Reshaping a minibinder for methionine–tRNA ligase

An asparagine, offering hydrogen bonds from a lysine-rich loop, marks one side of this site on methionine–tRNA ligase. Beside it, the target's strands present a largely nonpolar surface.

The target's sequence is: MERINYEDFKKVNLKIATIRSAINIDKSKNLIKLQIDLGTEERQILAGIKQYYKPEDLVGKQIVVVTNLKPATLMGEKSDGMLLAADIDGEPILLNLDKPVPPGTEVK

The binder, a helical protein of 87 residues, starts as: MTKLEALEKIQDLYEEAKDDPEAIEEFLDKAGKIFVSIDMDDELMDVVDIFLMTAMFYFYMGEDLEELQKRYKKFEKARKELIEKNR

The predicted pose of the binder on its target:
Amino acid sequence: MERINYEDFKKVNLKIATIRSAINIDKSKNLIKLQIDLGTEERQILAGIKQYYKPEDLVGKQIVVVTNLKPATLMGEKSDGMLLAADIDGEPILLNLDKPVPPGTEVK
Amino acid sequence: MTKLEALEKIQDLYEEAKDDPEAIEEFLDKAGKIFVSIDMDDELMDVVDIFLMTAMFYFYMGEDLEELQKRYKKFEKARKELIEKNR
């Protein structure tokens, strides 16, 4: 296992976002388009969780987001961040907070 | 654009991007647009969808080169099978 310095970990900006909308991407069985609230801004991200989570169950949920990744574009949609999930054999399990926090709360 | 032409273009874009970081954004953008613009059967659509999603996560997060290679081989196999069906 390769070990990293704390300075390397600090380069990753993690924040809590609230999902404001979740919309299927046409023709994709795997990607969902999420509008997320980071408090001072809103963004769109793409997440490969469609087969495991229904859009209606996602709205209002708080998720952990990496906010300082370079934006990506896929299937004509911009993704400006990445949600974190536990990975069990390719199945993403979303992380829960034990209580709500303001959108944009830092995770460290 | 036919299904065969779409798969060939996606393959050409990927082959350029896998060795050139500057071509990654163009690959994902163009390949994704091709994918959503073409009707394919469900099995072929799943193969392409997962390949493109896996490529996005690999190139932006550096995750799981083995999974990307596996998904690209499945894509190549599906393309070759479609070629054989059209002979």

All structures and outcomes here are computed rather than measured, so real binding may differ. Each mutant is built on the running best. Changes are always in the binder, and the residues they touch are the target's.

Can F35W, D49P and Y60R be regarded as beneficial for engaging the target? Binder Phe35 rests against Lys27 and Met75, Asp49 hydrogen-bonds to Ser28, Asn30 and the backbone of Lys29, and Tyr60 meets Ala72. No, they are predicted to be very detrimental. No reliable complex emerges, perhaps because proline both removes those hydrogen bonds and strains the third helix.

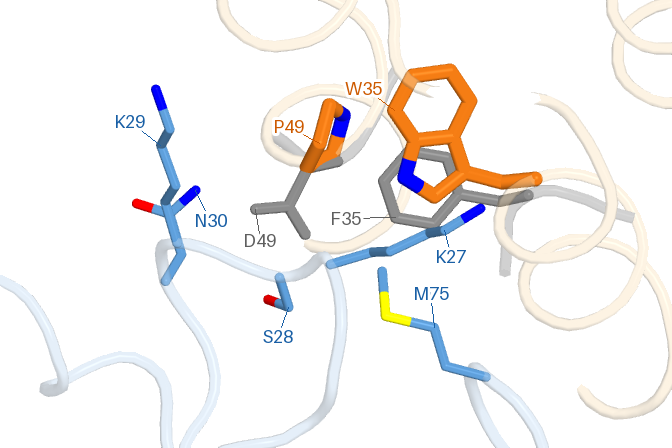
D49P and F35W are laid onto the earlier pose near target Lys27, Asn30 and Met75, with old side chains gray, new ones orange and target residues blue. These views use one predicted model apiece and draw its polar contacts as dashes; the text counts only contacts that most of the models share.

Assume L28Y, D49T and M56Y are introduced, replacing the same aspartate and two residues that touch Leu74. Is binding predicted to drop? Yes, steeply, and the binder's placement becomes uncertain. Threonine lacks aspartate's charge, and the tyrosines may crowd the target's strand.

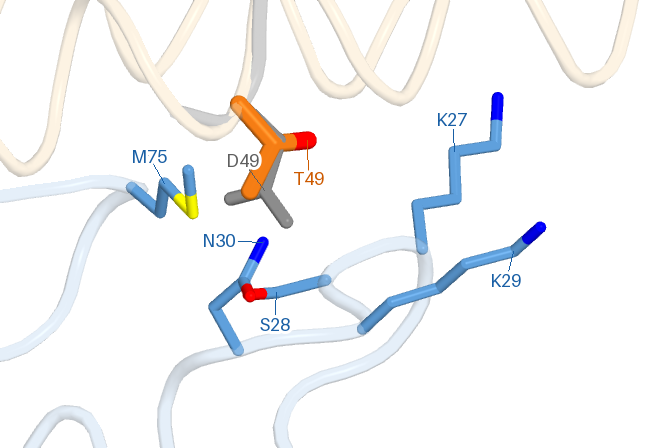
D49T is overlaid on the earlier pose beside target Ser28, Lys29 and Asn30.

Do F35W, V36D and D49F strengthen, weaken or preserve binding? Besides the Phe35 and Asp49 contacts, this involves binder Val36, which touches Met75 and makes a backbone hydrogen bond to Lys27. They weaken it greatly, by this estimate. No clear pose remains, plausibly because a charge lands on a nonpolar contact and a nonpolar ring on a polar one.

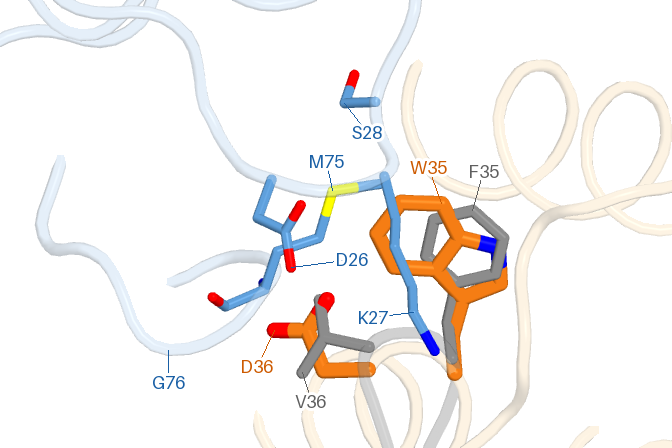
V36D and F35W are overlaid on the earlier pose near target Lys27 and Met75.

Are E22D, I50D and Y60M expected to enhance or reduce affinity? Binder Glu22 has no steady contact, Ile50 grazes Asn30, and Tyr60 meets Ala72. They are expected to enhance it, and this mutant becomes the running best. Asp50 forms a salt bridge with Lys29 and a hydrogen bond to Asn30, while Met60 reaches Ala72, Ser79 and Gly81. Elsewhere, binder Leu52 gains Leu74, Met56 gains Leu46, and Val36 trades its hydrogen bond to Lys27 for packing. Both charge pairing and methionine's flexibility may help, though neither is tested alone.

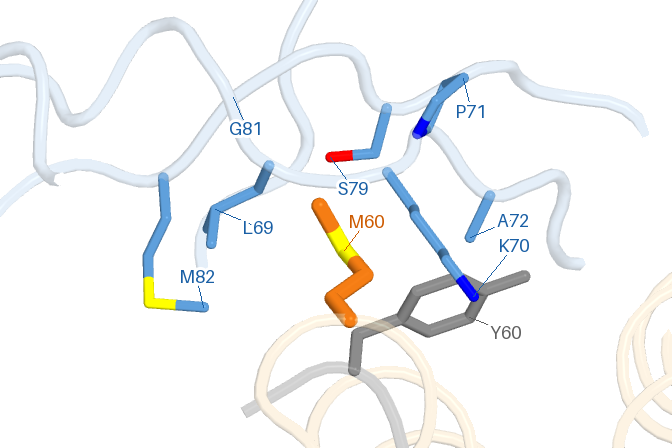
Y60M is shown with target Ala72, Ser79 and Gly81.

Is a mutant with L52V and F59M likely to gain or lose affinity? Binder Leu52 lies against Leu74, and Phe59 against Lys70 and Ala72. It is likely to lose a great deal. There is no dependable pose, which suggests that the smaller side chains leave this surface poorly covered.

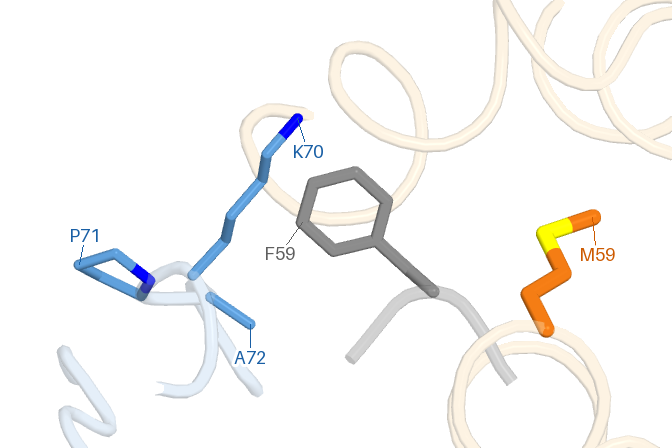
F59M is shown with target Lys70, Pro71 and Ala72.

Can D29G, D46N and D49S be considered beneficial? Binder Asp29 brushes Thr73, Asp46 leans on Lys29, and Asp49 bonds to the asparagine's loop. No, they are modelled as strongly detrimental, with no settled complex. Stripping negative charge from beside the target's lysines is a likely cause, and glycine may loosen the second helix.

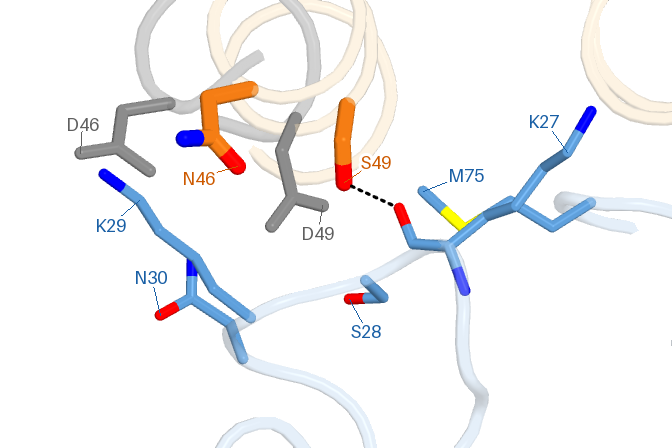
D49S and D46N appear beside target Ser28, Lys29 and Asn30.

Suppose D49S is paired with F57Y, altering the loop-binding aspartate and a phenylalanine that touches Met82. Is binding predicted to drop? Yes, sharply, and the binder cannot be placed reliably. Serine may be too short to replace aspartate, although tyrosine's hydroxyl could also sit badly against methionine.

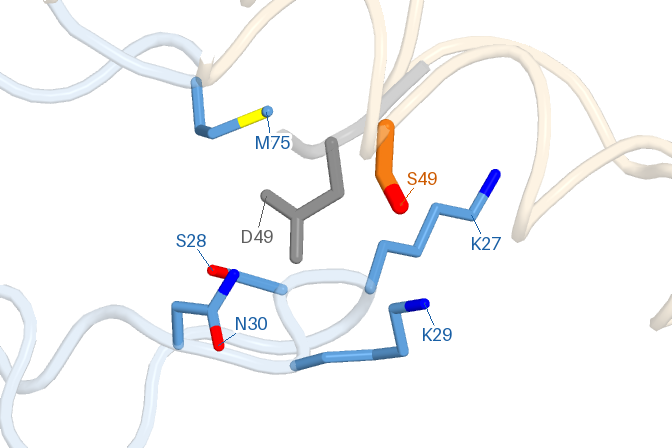
D49S appears beside target Ser28, Lys29 and Asn30.

What is the best estimate for F35V and M53Q, given that binder Phe35 covers Lys27 and Met75, and Met53 covers Asn30 and Leu31? Predicted binding is much weaker, with no clear pose. Both changes give up nonpolar surface that probably supports the target's loop.

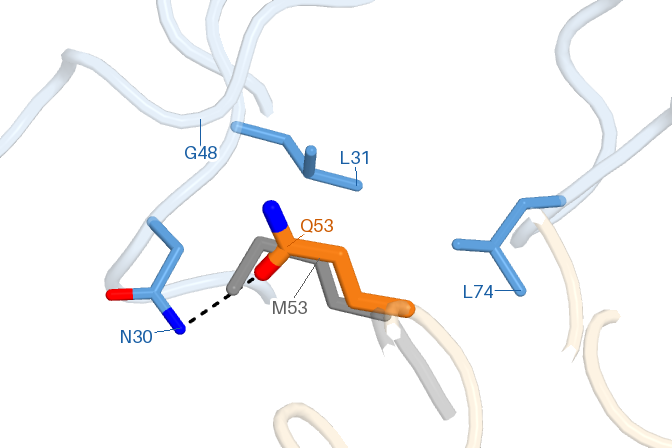
M53Q is shown with target Asn30 and Leu31.

Should L28F, D29L and D46I enhance or reduce affinity? The original residues touch Leu74, Thr73 (faintly) and Lys29, respectively. A large reduction is expected, and the docking becomes uncertain. The ring may be too bulky, and isoleucine offers the lysine no complementary charge.

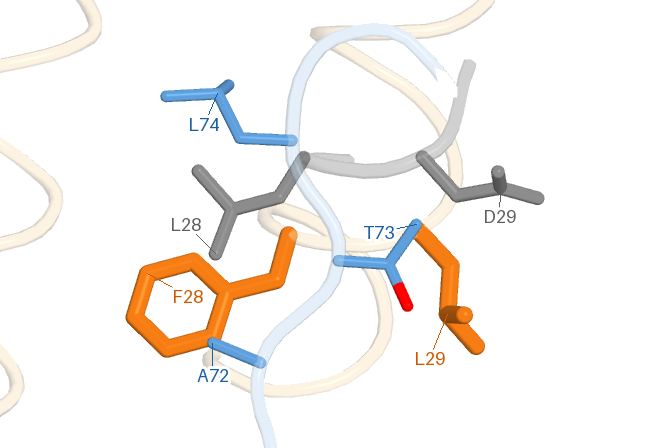
L28F and D29L appear with target Ala72, Thr73 and Leu74.

Is D29E, at an aspartate that only skims Thr73, likely to gain or lose affinity? It is likely to gain, and the change is carried forward. Glutamate skims Thr73 too, so the contacts do not explain the improvement.

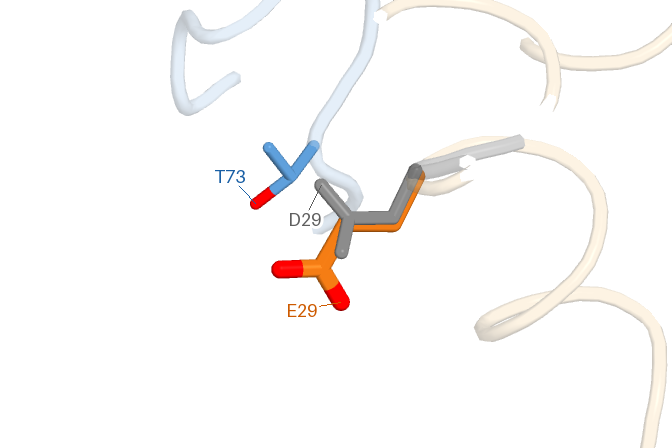
D29E is shown beside target Thr73.

Can M56L and F59Y be regarded as beneficial? Binder Met56 spans Leu46, Ala72 and Leu74, while Phe59 now rests on Ala72. Yes, they are predicted to be beneficial, and both join the running best. Leu56 keeps only Leu74, whereas Tyr59 contacts both Lys70 and Ala72. A polar-tipped ring may suit the lysine well enough to offset the lost packing.

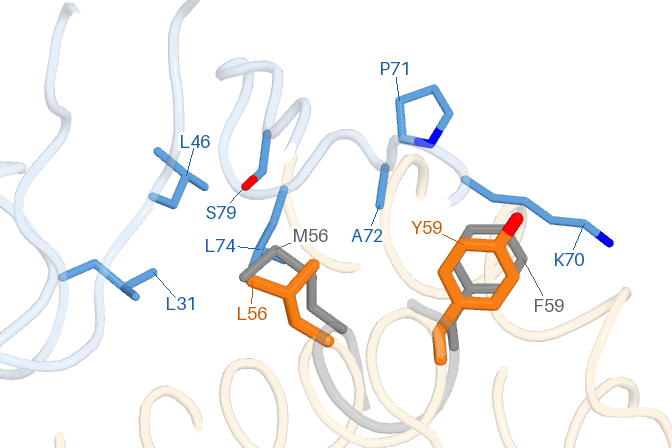
M56L and F59Y appear with target Leu46, Lys70, Ala72 and Leu74.

Assume D49A, M53R and M60S are introduced. Binder Asp49 and Met53 meet the asparagine's loop, and Met60 touches Ala72, Ser79, Gly81 and Met82. Is binding predicted to drop? Yes, by a wide margin, leaving no trustworthy pose. Lost hydrogen bonds, a positive charge near the target's lysines and a gap left by serine could each contribute.

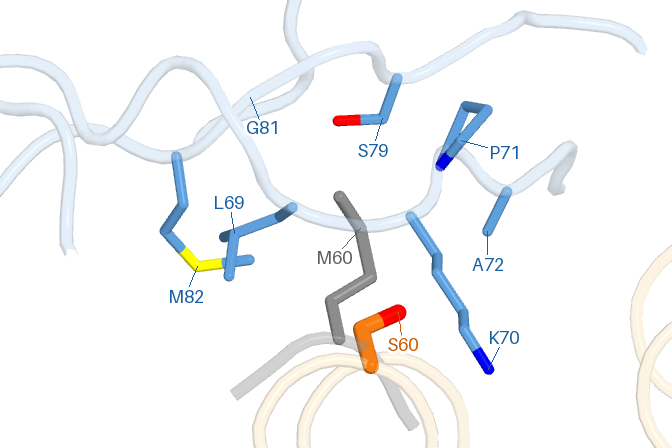
M60S is overlaid on the earlier pose near target Ala72, Ser79, Gly81 and Met82.

Do K33D, L56M and L82F strengthen, weaken or preserve binding? Binder Leu56 touches Leu74, while Lys33 and Leu82 have no steady partner on the target. They strengthen it, by this estimate, and all are kept. The restored Met56 regains Leu46, Asp33 grazes Gly76, and Phe82 stays off the interface. However, binder Leu28 and Met45 lose packing on Leu74 and Lys27, and Glu29 loses a backbone hydrogen bond it had acquired with Thr73. Methionine's reach or the added negative charge may outweigh these losses.

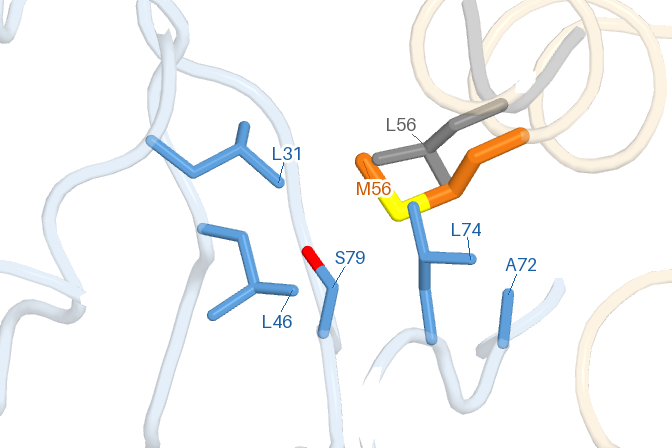
L56M is shown with target Leu46 and Leu74.

Are L28P and E29H expected to enhance or reduce affinity? Binder Leu28 lightly touches Ala72, Thr73 and Leu74, and Glu29 rests on Thr73. They are expected to reduce it severely. His29 makes a backbone hydrogen bond with Thr73 and Met56 gains Ala72, but Pro28 slips off Ala72 and binder Asp22 loses a salt bridge it had formed with Lys70. Proline may distort the second helix.

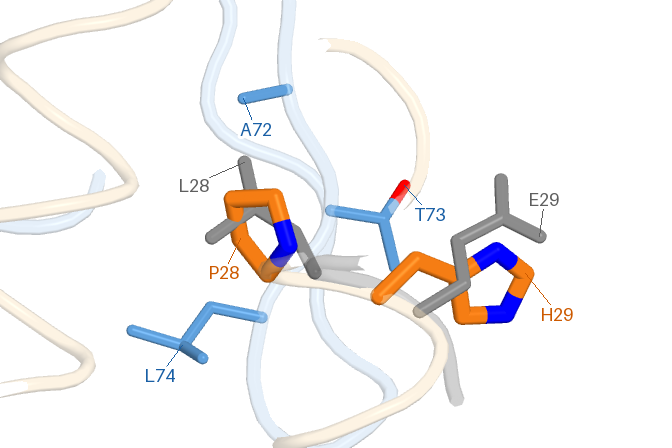
L28P and E29H appear with target Ala72, Thr73 and Leu74.

Is a mutant with I24L, M40L and M45S likely to gain or lose affinity? Of the old residues, only Met40 reaches the target, brushing Lys27. It is likely to gain, and becomes the running best. Ser45 now brushes Lys27, while neither new leucine makes steady contact. Binder Glu29 recovers its backbone bond with Thr73, Asp49 its hydrogen bond to Asn30, and Met56 its contact with Ala72, which suggests an indirect improvement in fit.

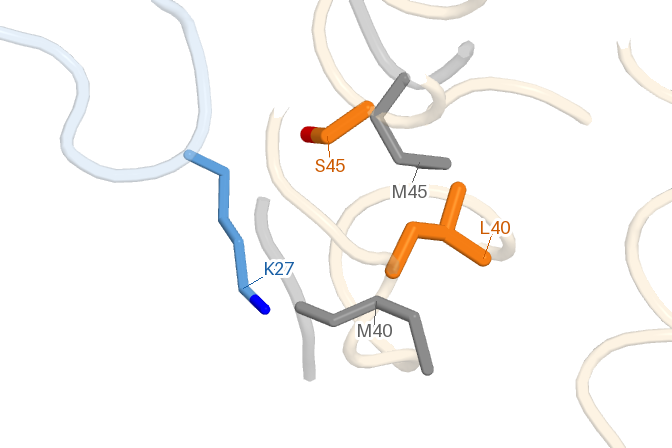
M45S and M40L are shown with target Lys27.

Can L28Y, G32I and M56E be counted as beneficial? Binder Leu28 skims Ala72 through Leu74, Gly32 skims Leu74 and Met75, and Met56 lies on Leu46, Ala72 and Leu74. No, they are predicted to be highly detrimental, with no reliable complex. Glutamate would put a charge in a nonpolar patch, and the larger side chains may not fit.

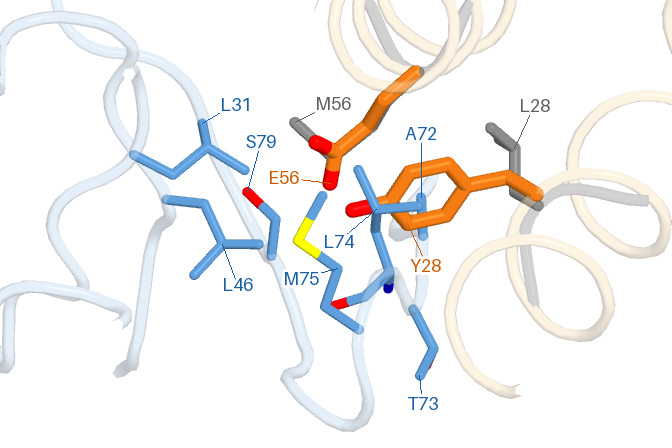
M56E and L28Y are overlaid on the earlier pose near target Leu46, Ala72 and Leu74.

The best design overall carries E22D, I24L, D29E, K33D, M40L, M45S, I50D, F59Y, Y60M and L82F. Its interface is confidently modelled, and it is predicted to bind far better than the start.

Its sequence is: MTKLEALEKIQDLYEEAKDDPDALEEFLEKAGDIFVSIDLDDELSDVVDDFLMTAMFYYMMGEDLEELQKRYKKFEKARKEFIEKNR

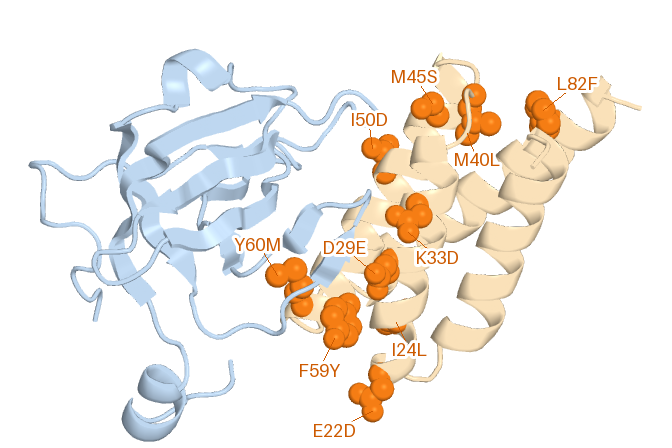
The final complex shows the target in pale blue and the binder in pale orange, with side chains that differ from the start as orange spheres.

The predictions favor acidic side chains facing the target's loop from Lys27 to Asn30, supplied by binder Asp46, Asp49 and Asp50. Every mutant replacing Asp49 fares far worse, though always with other changes present. Around this polar center they favor nonpolar packing, with binder Phe35 and Val36 on Lys27 and Met75, Met53 on Leu31, Leu52 and Met56 on Leu74, and Phe57 and Met61 on Met82. Leucine also serves at binder position 56. Near the target's Ala72 and Thr73, they favor Tyr59, a flexible Met60, and glutamate over aspartate at position 29.

The combined changes argue against proline in the contacting helices, bulky residues at binder positions 28 and 32, charges on the nonpolar patch, and trimming the packing side chains down to valine or serine.